Substitutions in an antibody against a Paenibacillus metalloprotease

Our target was a CPBP family intramembrane metalloprotease from Paenibacillus, or possibly one domain of it: MSISSHFLDPPSVHKTQTPIMIVYAVLFSPIFEELICRKLILNQLNKHTNNNISITISALVFSVLHFDLTGFLGYVFLGIVWGYYYKKSNSIFVPILSHFLFNYFIILTQSVKG

Our starting binder was an antibody Fv, with heavy and light variable domains: VH: EVQLVQSGAEVKKPGASVKVSCKASGYLFGYYNIYWVRQAPGQGLEWIGEIFPLFGVPNFNEKFKSRATLTVDTSTSTAYLELSSLRSEDTAVYYCAREGLETYWGQGTLVTVSS VL: DIQMTQSPSSLSASVGDRVTITCKASQNIDDFLAWFQQKPGKAPKGLIRSADSLESGVPSRFSGSGSGTDFTLTISSLQPEDFATYYCQQFYNQPLTFGQGTKVEIK

In silico complex, binder last:
């Protein structure tokens, strides 16, 4: 419940992130997450069940692997969207780019707040 | 430009094996699945399977799973289909294809199985 | 496995005619359907993905429609270079499966 508790946070609590951590979160994390969740997990599930169930289970795995109960439904939603467009486009680069832009945008909004 | 260039035609006897190569160029080989599809003379298209080169993980049509092997050599950007225990009904043109927003196909490899 | 059934198996049409080819899936495949063109002695060529999205370089006279189980490929004004066999293919579930093909002959 990080958002519900933040109205008491002091505005100067921000920690500097190292450039390596930012590069990992924005560039490399989306590459690894999409390769694992889409190319590996979703495709293997699709051998055994229909496309919609495969997308949904892949999205649940994506959400669980973030270890964040407050964001669970949000990660499930993102996992479904990226799984759907991965399958529709037949391209791993579509969800990788979308995920990269999403993480970049999130980091920008966090650095502006405050 | 994306190109898929396959090995030449092969003539085999029943019971033998054949290995068809598919050399890829013009894109990041590891990040696109390679499909294998065959077409018997005068017939339609049949999906054999696919492989994701980065992980080396194949998926097969169950019909071929016991006889087909899909491999890649990332150092040469080449995918391979090996089909064993050949029968006359395996006579076909074998195609490799790359997935994506646009589909790219090799020129095809005729494999003839005759006694 | 998902069976894909095309109609008709073959047709003859004149240059300029509107040609319609149908493809029926044995179960719901949403819009995960592609259309391919194959000329004699050549590899297949992609025309349409996701039921209605033209691949790059495909003439605008080609169009696709449908979702669920019933799909249509339409050639609005048939040209001499459109003599070919056309295949639908589902990519909803593995194994990927093709229709039996529709041969278009020009008269």
């Amino acid at each position: 419940m990080s958002i519900s508790s933040h109205f008491l946070d002091p505005p100067s609590v921000h920690k500097t992130q190292t450039p390596i951590m930012i590069v990992y979160a924005v560039l490399f994390s989306p590459i690894f997450e999409e390769l694992i969740c889409r190319k590996l997990i979703l495709n293997q599930l699709n051998k055994h069940t229909n496309n919609n169930i495969s997308i949904t289970i892949s999205a649940l795995v994506f959400s669980v692997l973030h270890f964040d109960l407050t964001g669970f439904l949000g990660y499930v939603f993102l996992g479904i969207v990226w799984g759907y467009y991965y399958k529709k486009s037949n391209s791993i680069f579509v969800p990788i780019l979308s995920h990269f832009l999403f993480n970049y945008f999130i980091i920008l909004t966090q650095s502006v707040k405050g | 430009e994306v190109q898929l260039v396959q090995s030449g035609a092969e003539v085999k006897k029943p019971g033998a094996s054949v290995k068809v190569s598919c050399k890829a160029s013009g894109y990041l080989f590891g990040y696109y699945n390679i499909y294998w599809v065959r077409q018997a003379p005068g017939q339609g298209l049949e999906w054999i399977g696919e492989i994701f080169p980065l992980f080396g993980v194949p998926n097969f049509n169950e019909k071929f799973k016991s006889r087909a092997t899909l491999t890649v050599d990332t150092s040469t950007s080449t995918a391979y289909l090996e089909l064993s225990s050949l029968r006359s009904e395996d006579t076909a043109v074998y195609y490799c294809a790359r997935e994506g927003l646009e589909t790219y196909w090799g020129q095809g490899t005729l494999v003839t199985v005759s006694s | 496995d998902i069976q894909m059934t095309q109609s008709p198996s073959s047709l003859s049409a004149s240059v300029g005619d509107r040609v319609t080819i149908t493809c029926k899936a044995s179960q719901n495949i949403d819009d995960f359907l592609a259309w391919f063109q194959q000329k004699p002695g050549k590899a297949p060529k992609g025309l349409i993905r996701s039921a209605d999205s033209l691949e790059s370089g495909v003439p605008s006279r080609f169009s696709g429609s449908g979702s669920g189980t019933d799909f249509t490929l339409t050639i609005s004004s048939l040209q001499p270079e459109d003599f070919a066999t056309y295949y639908c293919q589902q990519f909803y579930n593995q194994p990927l499966t093709f229709g039996q093909g529709t041969k278009v002959e020009i008269k």

The site was mostly helical. It offered hydrophobic side chains at Leu35, Leu40 and Phe93, positive charges at Lys39, Lys47, Lys87 and Lys88, and polar stretches from Asn46 to Asn52 and around Asn90.

Every structure and binding effect here was computed, so take them as plausible guesses rather than measurements. I'll mark antibody residues as heavy or light, numbered sequentially along each chain; all others belong to the target. Each candidate was made from, and compared with, the best design so far, which I'll call the template.

1. We began with heavy F55L, in CDR-H2, where the phenylalanine rested against target Leu35 and Leu40. With this substitution, predicted binding suffered badly. No reliable pose emerged, so we could only infer that leucine was a poor replacement for the broad ring on this hydrophobic patch.

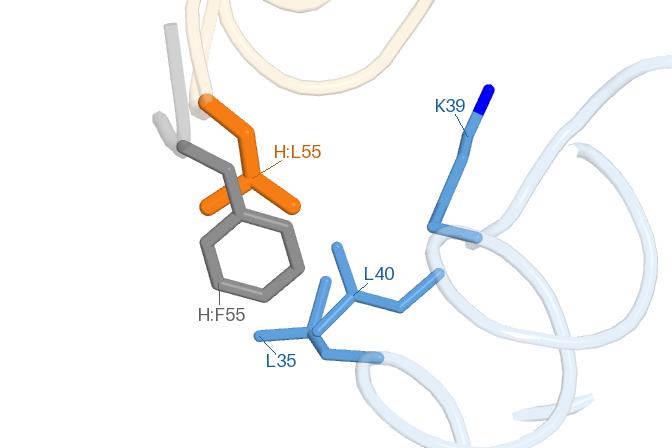
Heavy F55L beside target Leu35, Lys39 and Leu40, with the old side chain gray, the new one orange and target residues blue. Only one of the repeated predictions is pictured each time, with dashes for its possible hydrogen bonds; the text follows the consensus of the predictions, so the two can differ.

2. Next came light Y92N and N93Q, in CDR-L3. Light Tyr92 lay against target Asn51 and hydrogen-bonded to Asn52, while light Asn93 touched Asn50 and bonded to the Asn51 backbone. As a result of the pair, predicted affinity increased, and this became the template. Light Asn92 now hydrogen-bonded to Asn46 and the Asn51 backbone, and light Gln93 met Thr49 and Asn50. Elsewhere, light Asp30 gained a bond to Asn52 and light Arg49 to the backbone of Lys87 and Lys88, while light Phe32 and Phe91 let go of Lys87. The loop seemed to fit this polar stretch better, though either substitution might have been responsible.

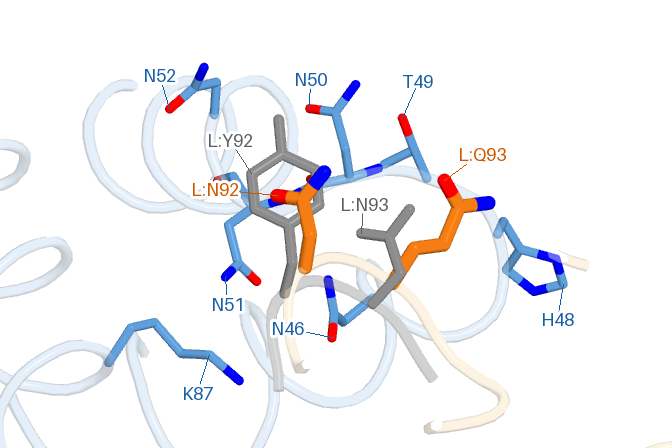
Light Y92N and N93Q beside target Asn46, Thr49, Asn50, Asn51 and Asn52.

3. Heavy L28D replaced a CDR-H1 leucine that only grazed target Phe93. This candidate was expected to bind about as well as the template, which we kept. The aspartate found no lasting contact, suggesting that the position lay too near the rim for its chemistry to matter much.

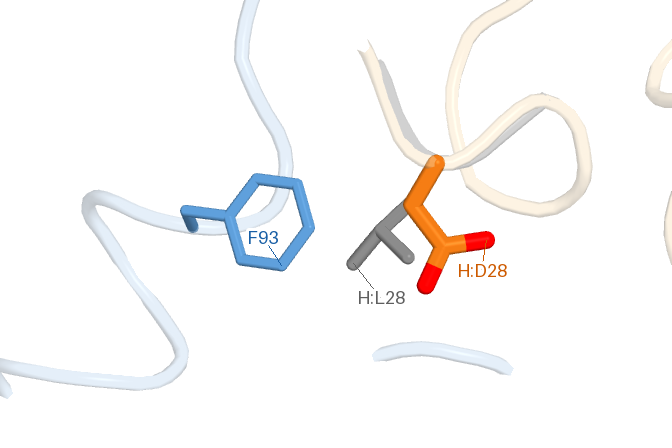
Heavy L28D beside target Phe93.

4. Light N92Y restored tyrosine where the asparagine bonded to target Asn46 and Asn51, leaving light Gln93 in place. Modelled binding with this reversal worsened sharply. The tyrosine touched Asn50 and Asn51, kept the backbone pairing with Asn51 and bonded to Asn52, while light Arg49 lost its bond to Asn90. So light position 92 mattered in its own right, perhaps because a bulky ring there altered how the light chain sat.

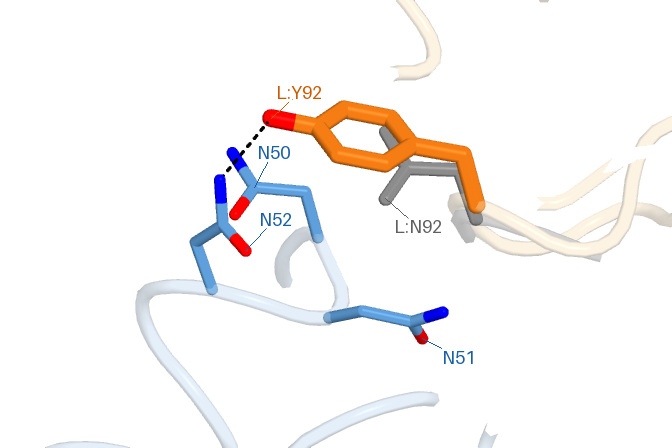
Light N92Y beside target Asn50, Asn51 and Asn52.

5. This candidate combined heavy Y32H, at a ring resting on target Phe93, with light D31Q, at an aspartate salt-bridged to Lys88. Predicted affinity stayed about the same, and the template stood. The histidine still lay on Phe93, whereas the glutamine merely brushed Tyr84 and Lys88. Unless the two effects cancelled, that salt bridge contributed little, as is common near solvent.

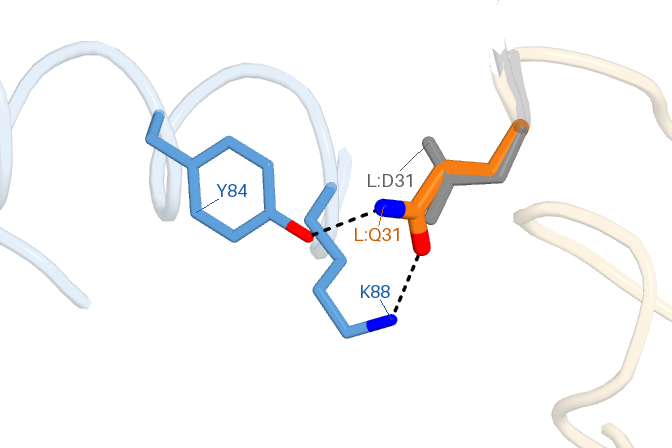
Light D31Q beside target Tyr84 and Lys88.

6. Heavy N33D put a negative charge where a CDR-H1 asparagine hydrogen-bonded to target Lys39. As for computed binding, it was essentially unaffected, and we kept the asparagine. The aspartate did form a salt bridge with Lys39, but light Arg49 lost its bond to Asn90. The cost of stripping water from a carboxylate may have offset the new attraction.

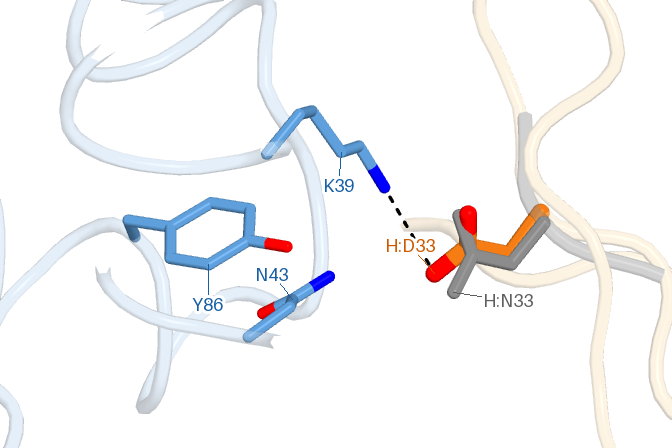
Heavy N33D beside target Lys39, Asn43 and Tyr86.

7. Light F32H changed the CDR-L1 ring that sat against target Asn51 and Tyr84. As a result, predicted affinity decreased steeply. The candidate could not be placed on the target with confidence, leaving no contacts to interpret. Possibly this spot needed a larger, less polar ring than histidine's.

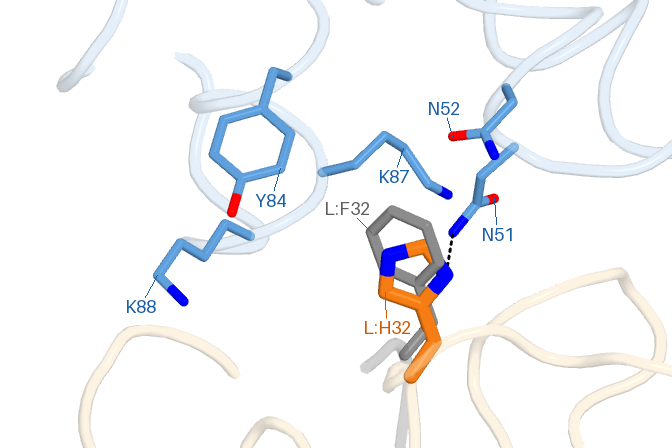
Light F32H beside target Asn51, Asn52, Tyr84, Lys87 and Lys88.

8. Light D30T and N92D came together. Light Asp30 had hydrogen-bonded to target Asn52, and light Asn92 to Asn46 and Asn51. The candidate was expected to bind more tightly than the template, and it took over that role. Light Asp92 preserved the asparagine's bonds and added contact with Asn50, light Thr30 only skimmed Asn52, and light Asp31 gained a bond to Tyr84. A short polar side chain again seemed to suit light position 92, but the credit could not be divided.

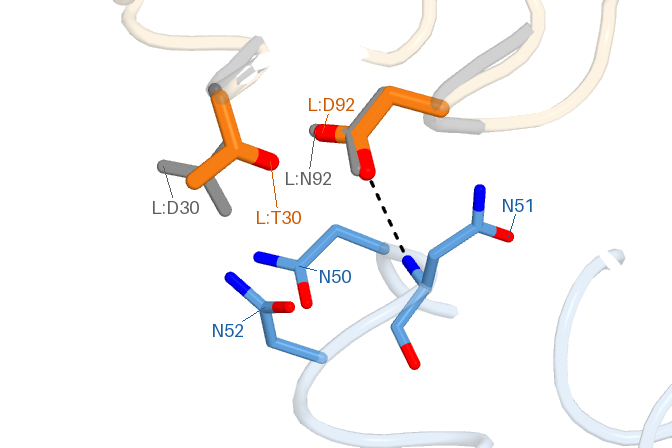
Light D30T and N92D beside target Asn50, Asn51 and Asn52.

9. In CDR-L2, light S53N replaced a serine in marginal contact with target Lys88. Predicted binding with the asparagine held, and the template was unchanged. The new side chain had no consistent partner, so there was probably little to gain or lose at this edge.

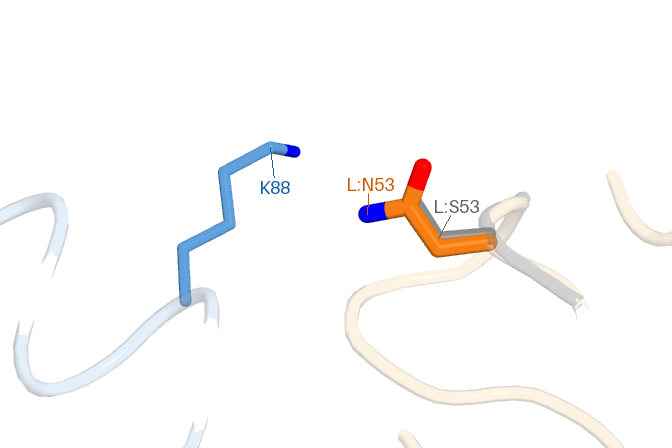
Light S53N beside target Lys88.

10. Then came light F32L with light R49N. The phenylalanine lay against target Asn51 and Tyr84; the arginine, a framework residue, bonded to Asn90 and the backbone of Lys87 and Lys88. Predicted affinity for this candidate went far down. Light Leu32 touched Asn51 and Lys87 but missed Tyr84, and light Asn49 hardly reached Lys88. Bonds from light Asp31 to Tyr84 and light Phe91 to Asn51 also vanished, although others formed. At this point, either substitution could have explained the loss.

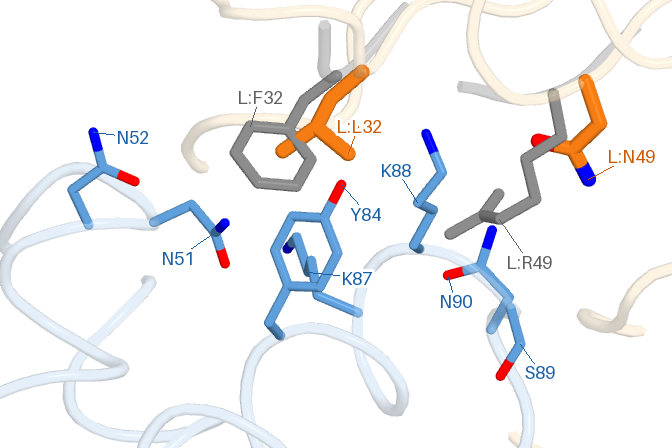
Light F32L and R49N beside target Asn51, Tyr84, Lys87, Lys88 and Asn90.

11. Heavy L101A shortened a CDR-H3 leucine that leaned on target Ser89. In this case, modelled binding suffered. The alanine made a backbone hydrogen bond with Ser89, while heavy Asn59 lost its bond to the Asn43 backbone. Apparently the new bond did not make up for the surface that leucine had covered.

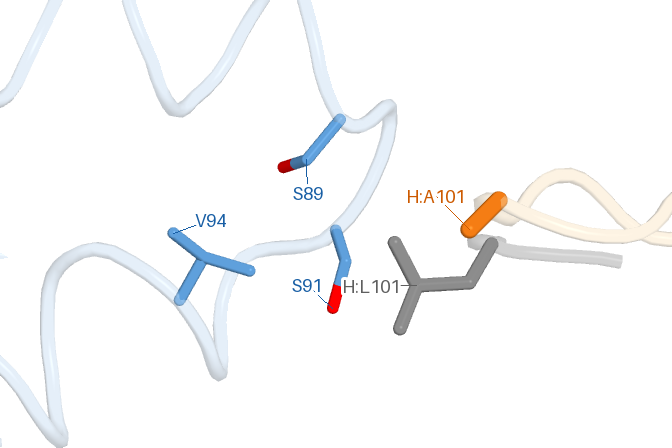
Heavy L101A beside target Ser89, Ser91 and Val94.

12. Heavy L101K and light F32A changed both the leucine on target Ser89 and the ring on Asn51 and Tyr84. As a result of these substitutions, computed affinity decreased. The lysine only brushed Ser89, Asn90 and Ser91, and the alanine scarcely met Asn51. Lost packing at either position was a plausible cause. The contacts did not explain why the drop was milder than in the other candidates lacking light Phe32.

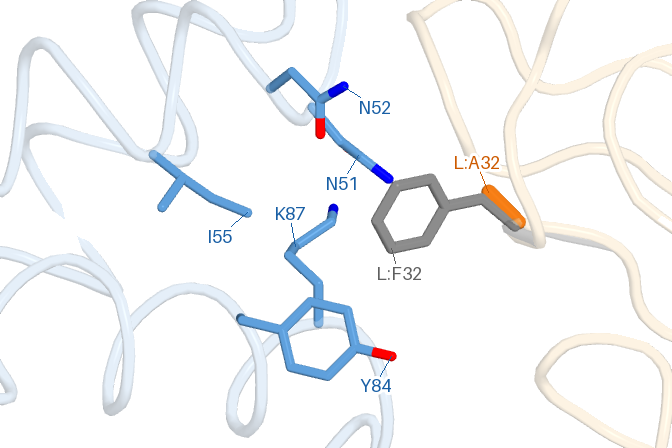
Light F32A beside target Asn51, Asn52, Ile55, Tyr84 and Lys87.

13. Light R49N now came alone, replacing the arginine bonded to target Lys87, Lys88 and Asn90. This candidate was predicted to bind about as well as the template, which stayed. The asparagine bonded to the Lys88 backbone, and heavy Leu101 gained a backbone bond with Ser89. The arginine thus looked replaceable, which pointed to light F32L as the likelier cause of the loss in candidate 10.

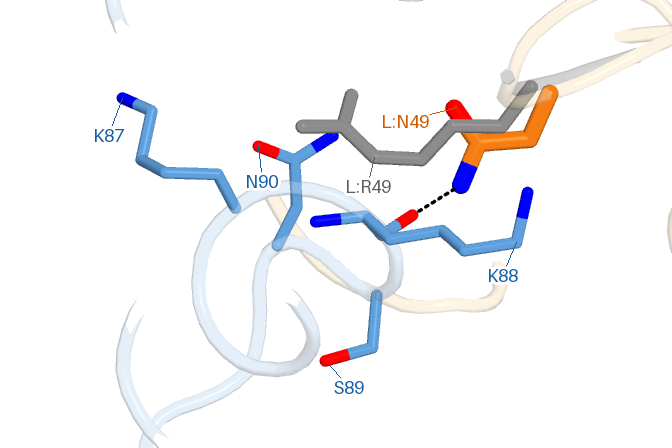
Light R49N beside target Lys87, Lys88, Ser89 and Asn90.

14. Heavy N33E and F52Y altered an asparagine bonded to target Lys39 and a CDR-H2 ring lying on Leu35 and Lys39. Predicted binding with the pair worsened. Heavy Glu33 formed a salt bridge with Lys39 and bonded to Asn43 and Tyr86, but heavy Glu99 lost its own bridge to that lysine. Heavy Tyr52 kept Lys39 and lost Leu35. Competition between the glutamates, poorer hydrophobic packing, or both might have been responsible.

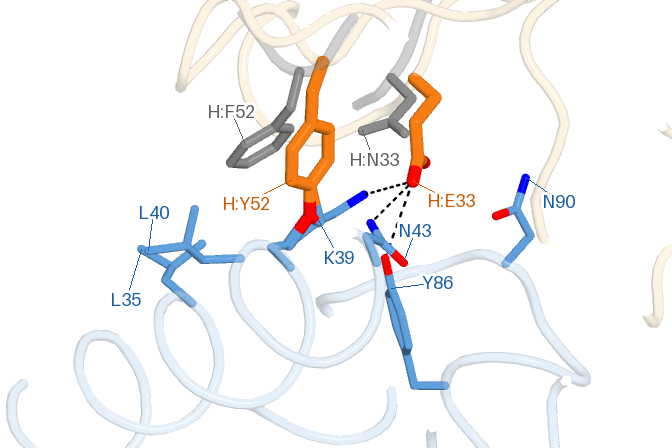
Heavy N33E and F52Y beside target Leu35, Lys39, Asn43 and Tyr86.

15. Heavy N59W replaced a CDR-H2 asparagine that touched target Lys47 and bonded to Gln44 and the Asn43 backbone. Predicted affinity went up, and this became the template. The tryptophan spread across Leu40, Asn43 and Lys47 while still bonding to Gln44. Heavy Phe52 and Val57 also reached Leu40, although heavy Leu54 and Phe55 came away from Leu35. The indole probably helped by extending a hydrophobic cluster while retaining a hydrogen-bond donor.

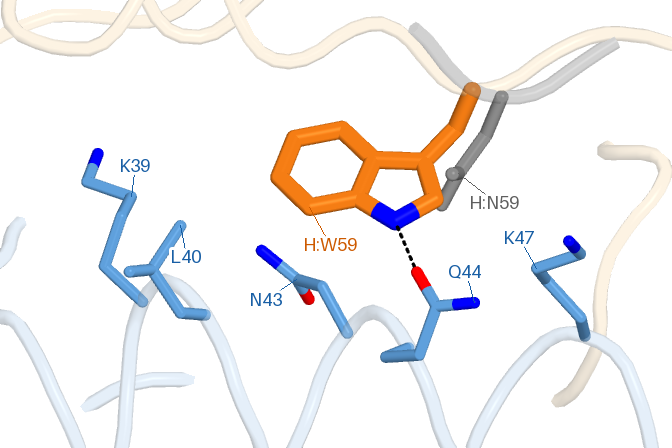
Heavy N59W beside target Leu40, Asn43, Gln44 and Lys47.

16. Heavy F52Y, by itself, added a hydroxyl to the ring now touching target Leu35, Lys39 and Leu40. Here, computed binding suffered greatly. The tyrosine kept Leu35 and Lys39 but lost Leu40, and light Gln94 lost its bond to the Asn43 backbone. A polar tip seemed ill-suited among these leucines, and it may also have hurt candidate 14.

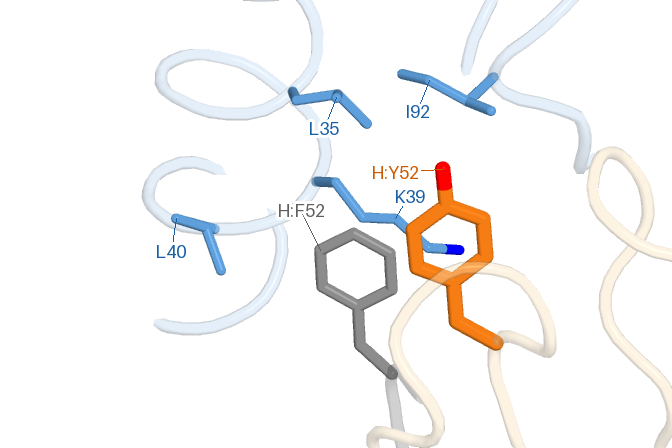
Heavy F52Y beside target Leu35, Lys39, Leu40 and Ile92.

17. Heavy N33K and light R49G replaced the asparagine bonded to target Lys39 and the arginine bonded to Lys87, Lys88 and Asn90. As a result, predicted affinity decreased sharply. The pose shifted: heavy Lys33 met Asn90 and sat near the like charge of Lys87, light Gly49 had no stable contact, and heavy Tyr31 and Tyr32 left Leu35 and Phe93, respectively. Charge repulsion was a reasonable suspect, but glycine's effect was never separated from it.

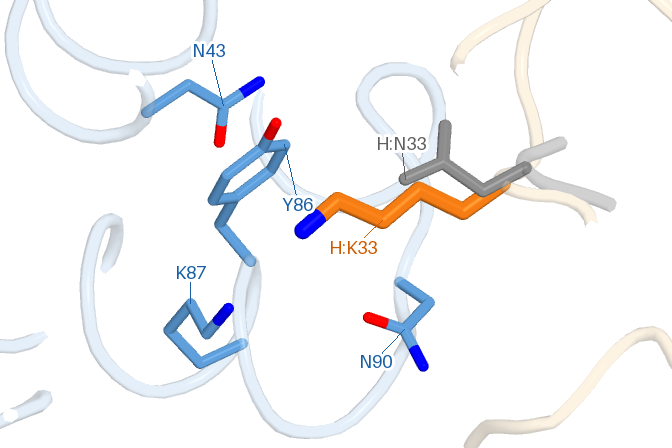
Heavy N33K, with the old binder laid onto the new pose, beside target Asn43, Tyr86, Lys87 and Asn90.

The best design overall was candidate 15, carrying heavy N59W and light D30T, Y92D and N93Q. It was predicted to bind far better than the starting antibody, with moderate confidence in the modelled interface.

Its sequence was: VH: EVQLVQSGAEVKKPGASVKVSCKASGYLFGYYNIYWVRQAPGQGLEWIGEIFPLFGVPWFNEKFKSRATLTVDTSTSTAYLELSSLRSEDTAVYYCAREGLETYWGQGTLVTVSS VL: DIQMTQSPSSLSASVGDRVTITCKASQNITDFLAWFQQKPGKAPKGLIRSADSLESGVPSRFSGSGSGTDFTLTISSLQPEDFATYYCQQFDQQPLTFGQGTKVEIK

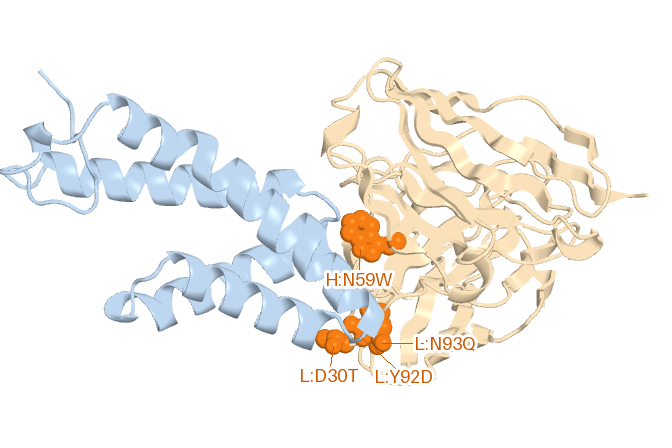
The whole final complex, with the target pale blue, the binder pale orange and side chains that differ from the start as orange spheres.

So what did this target want from a binder? Around target Leu35 and Leu40, the predictions favored aromatic surface: phenylalanine at heavy 52 and 55, and tryptophan at heavy 59. They also favored light Phe32 against Asn51 and Tyr84, and heavy Leu101 against Ser89. Along the polar stretch from Asn46 to Asn52, they preferred a short polar residue at light 92, asparagine or aspartate. Light Thr30 and Gln93 accompanied gains, without evidence that either helped alone.

Charge pairing was a weaker guide. Heavy Asn33 and Glu99 served target Lys39, and a further salt bridge brought no predicted benefit. Heavy 28 and 32 and light 31, 49 and 53 each tolerated a substitution.

The predictions argued against tyrosine at heavy 52 or light 92, against giving up phenylalanine at heavy 55 or light 32, and against trimming heavy Leu101. More tentatively, they disfavored a positive charge at heavy 33, facing this lysine-rich surface.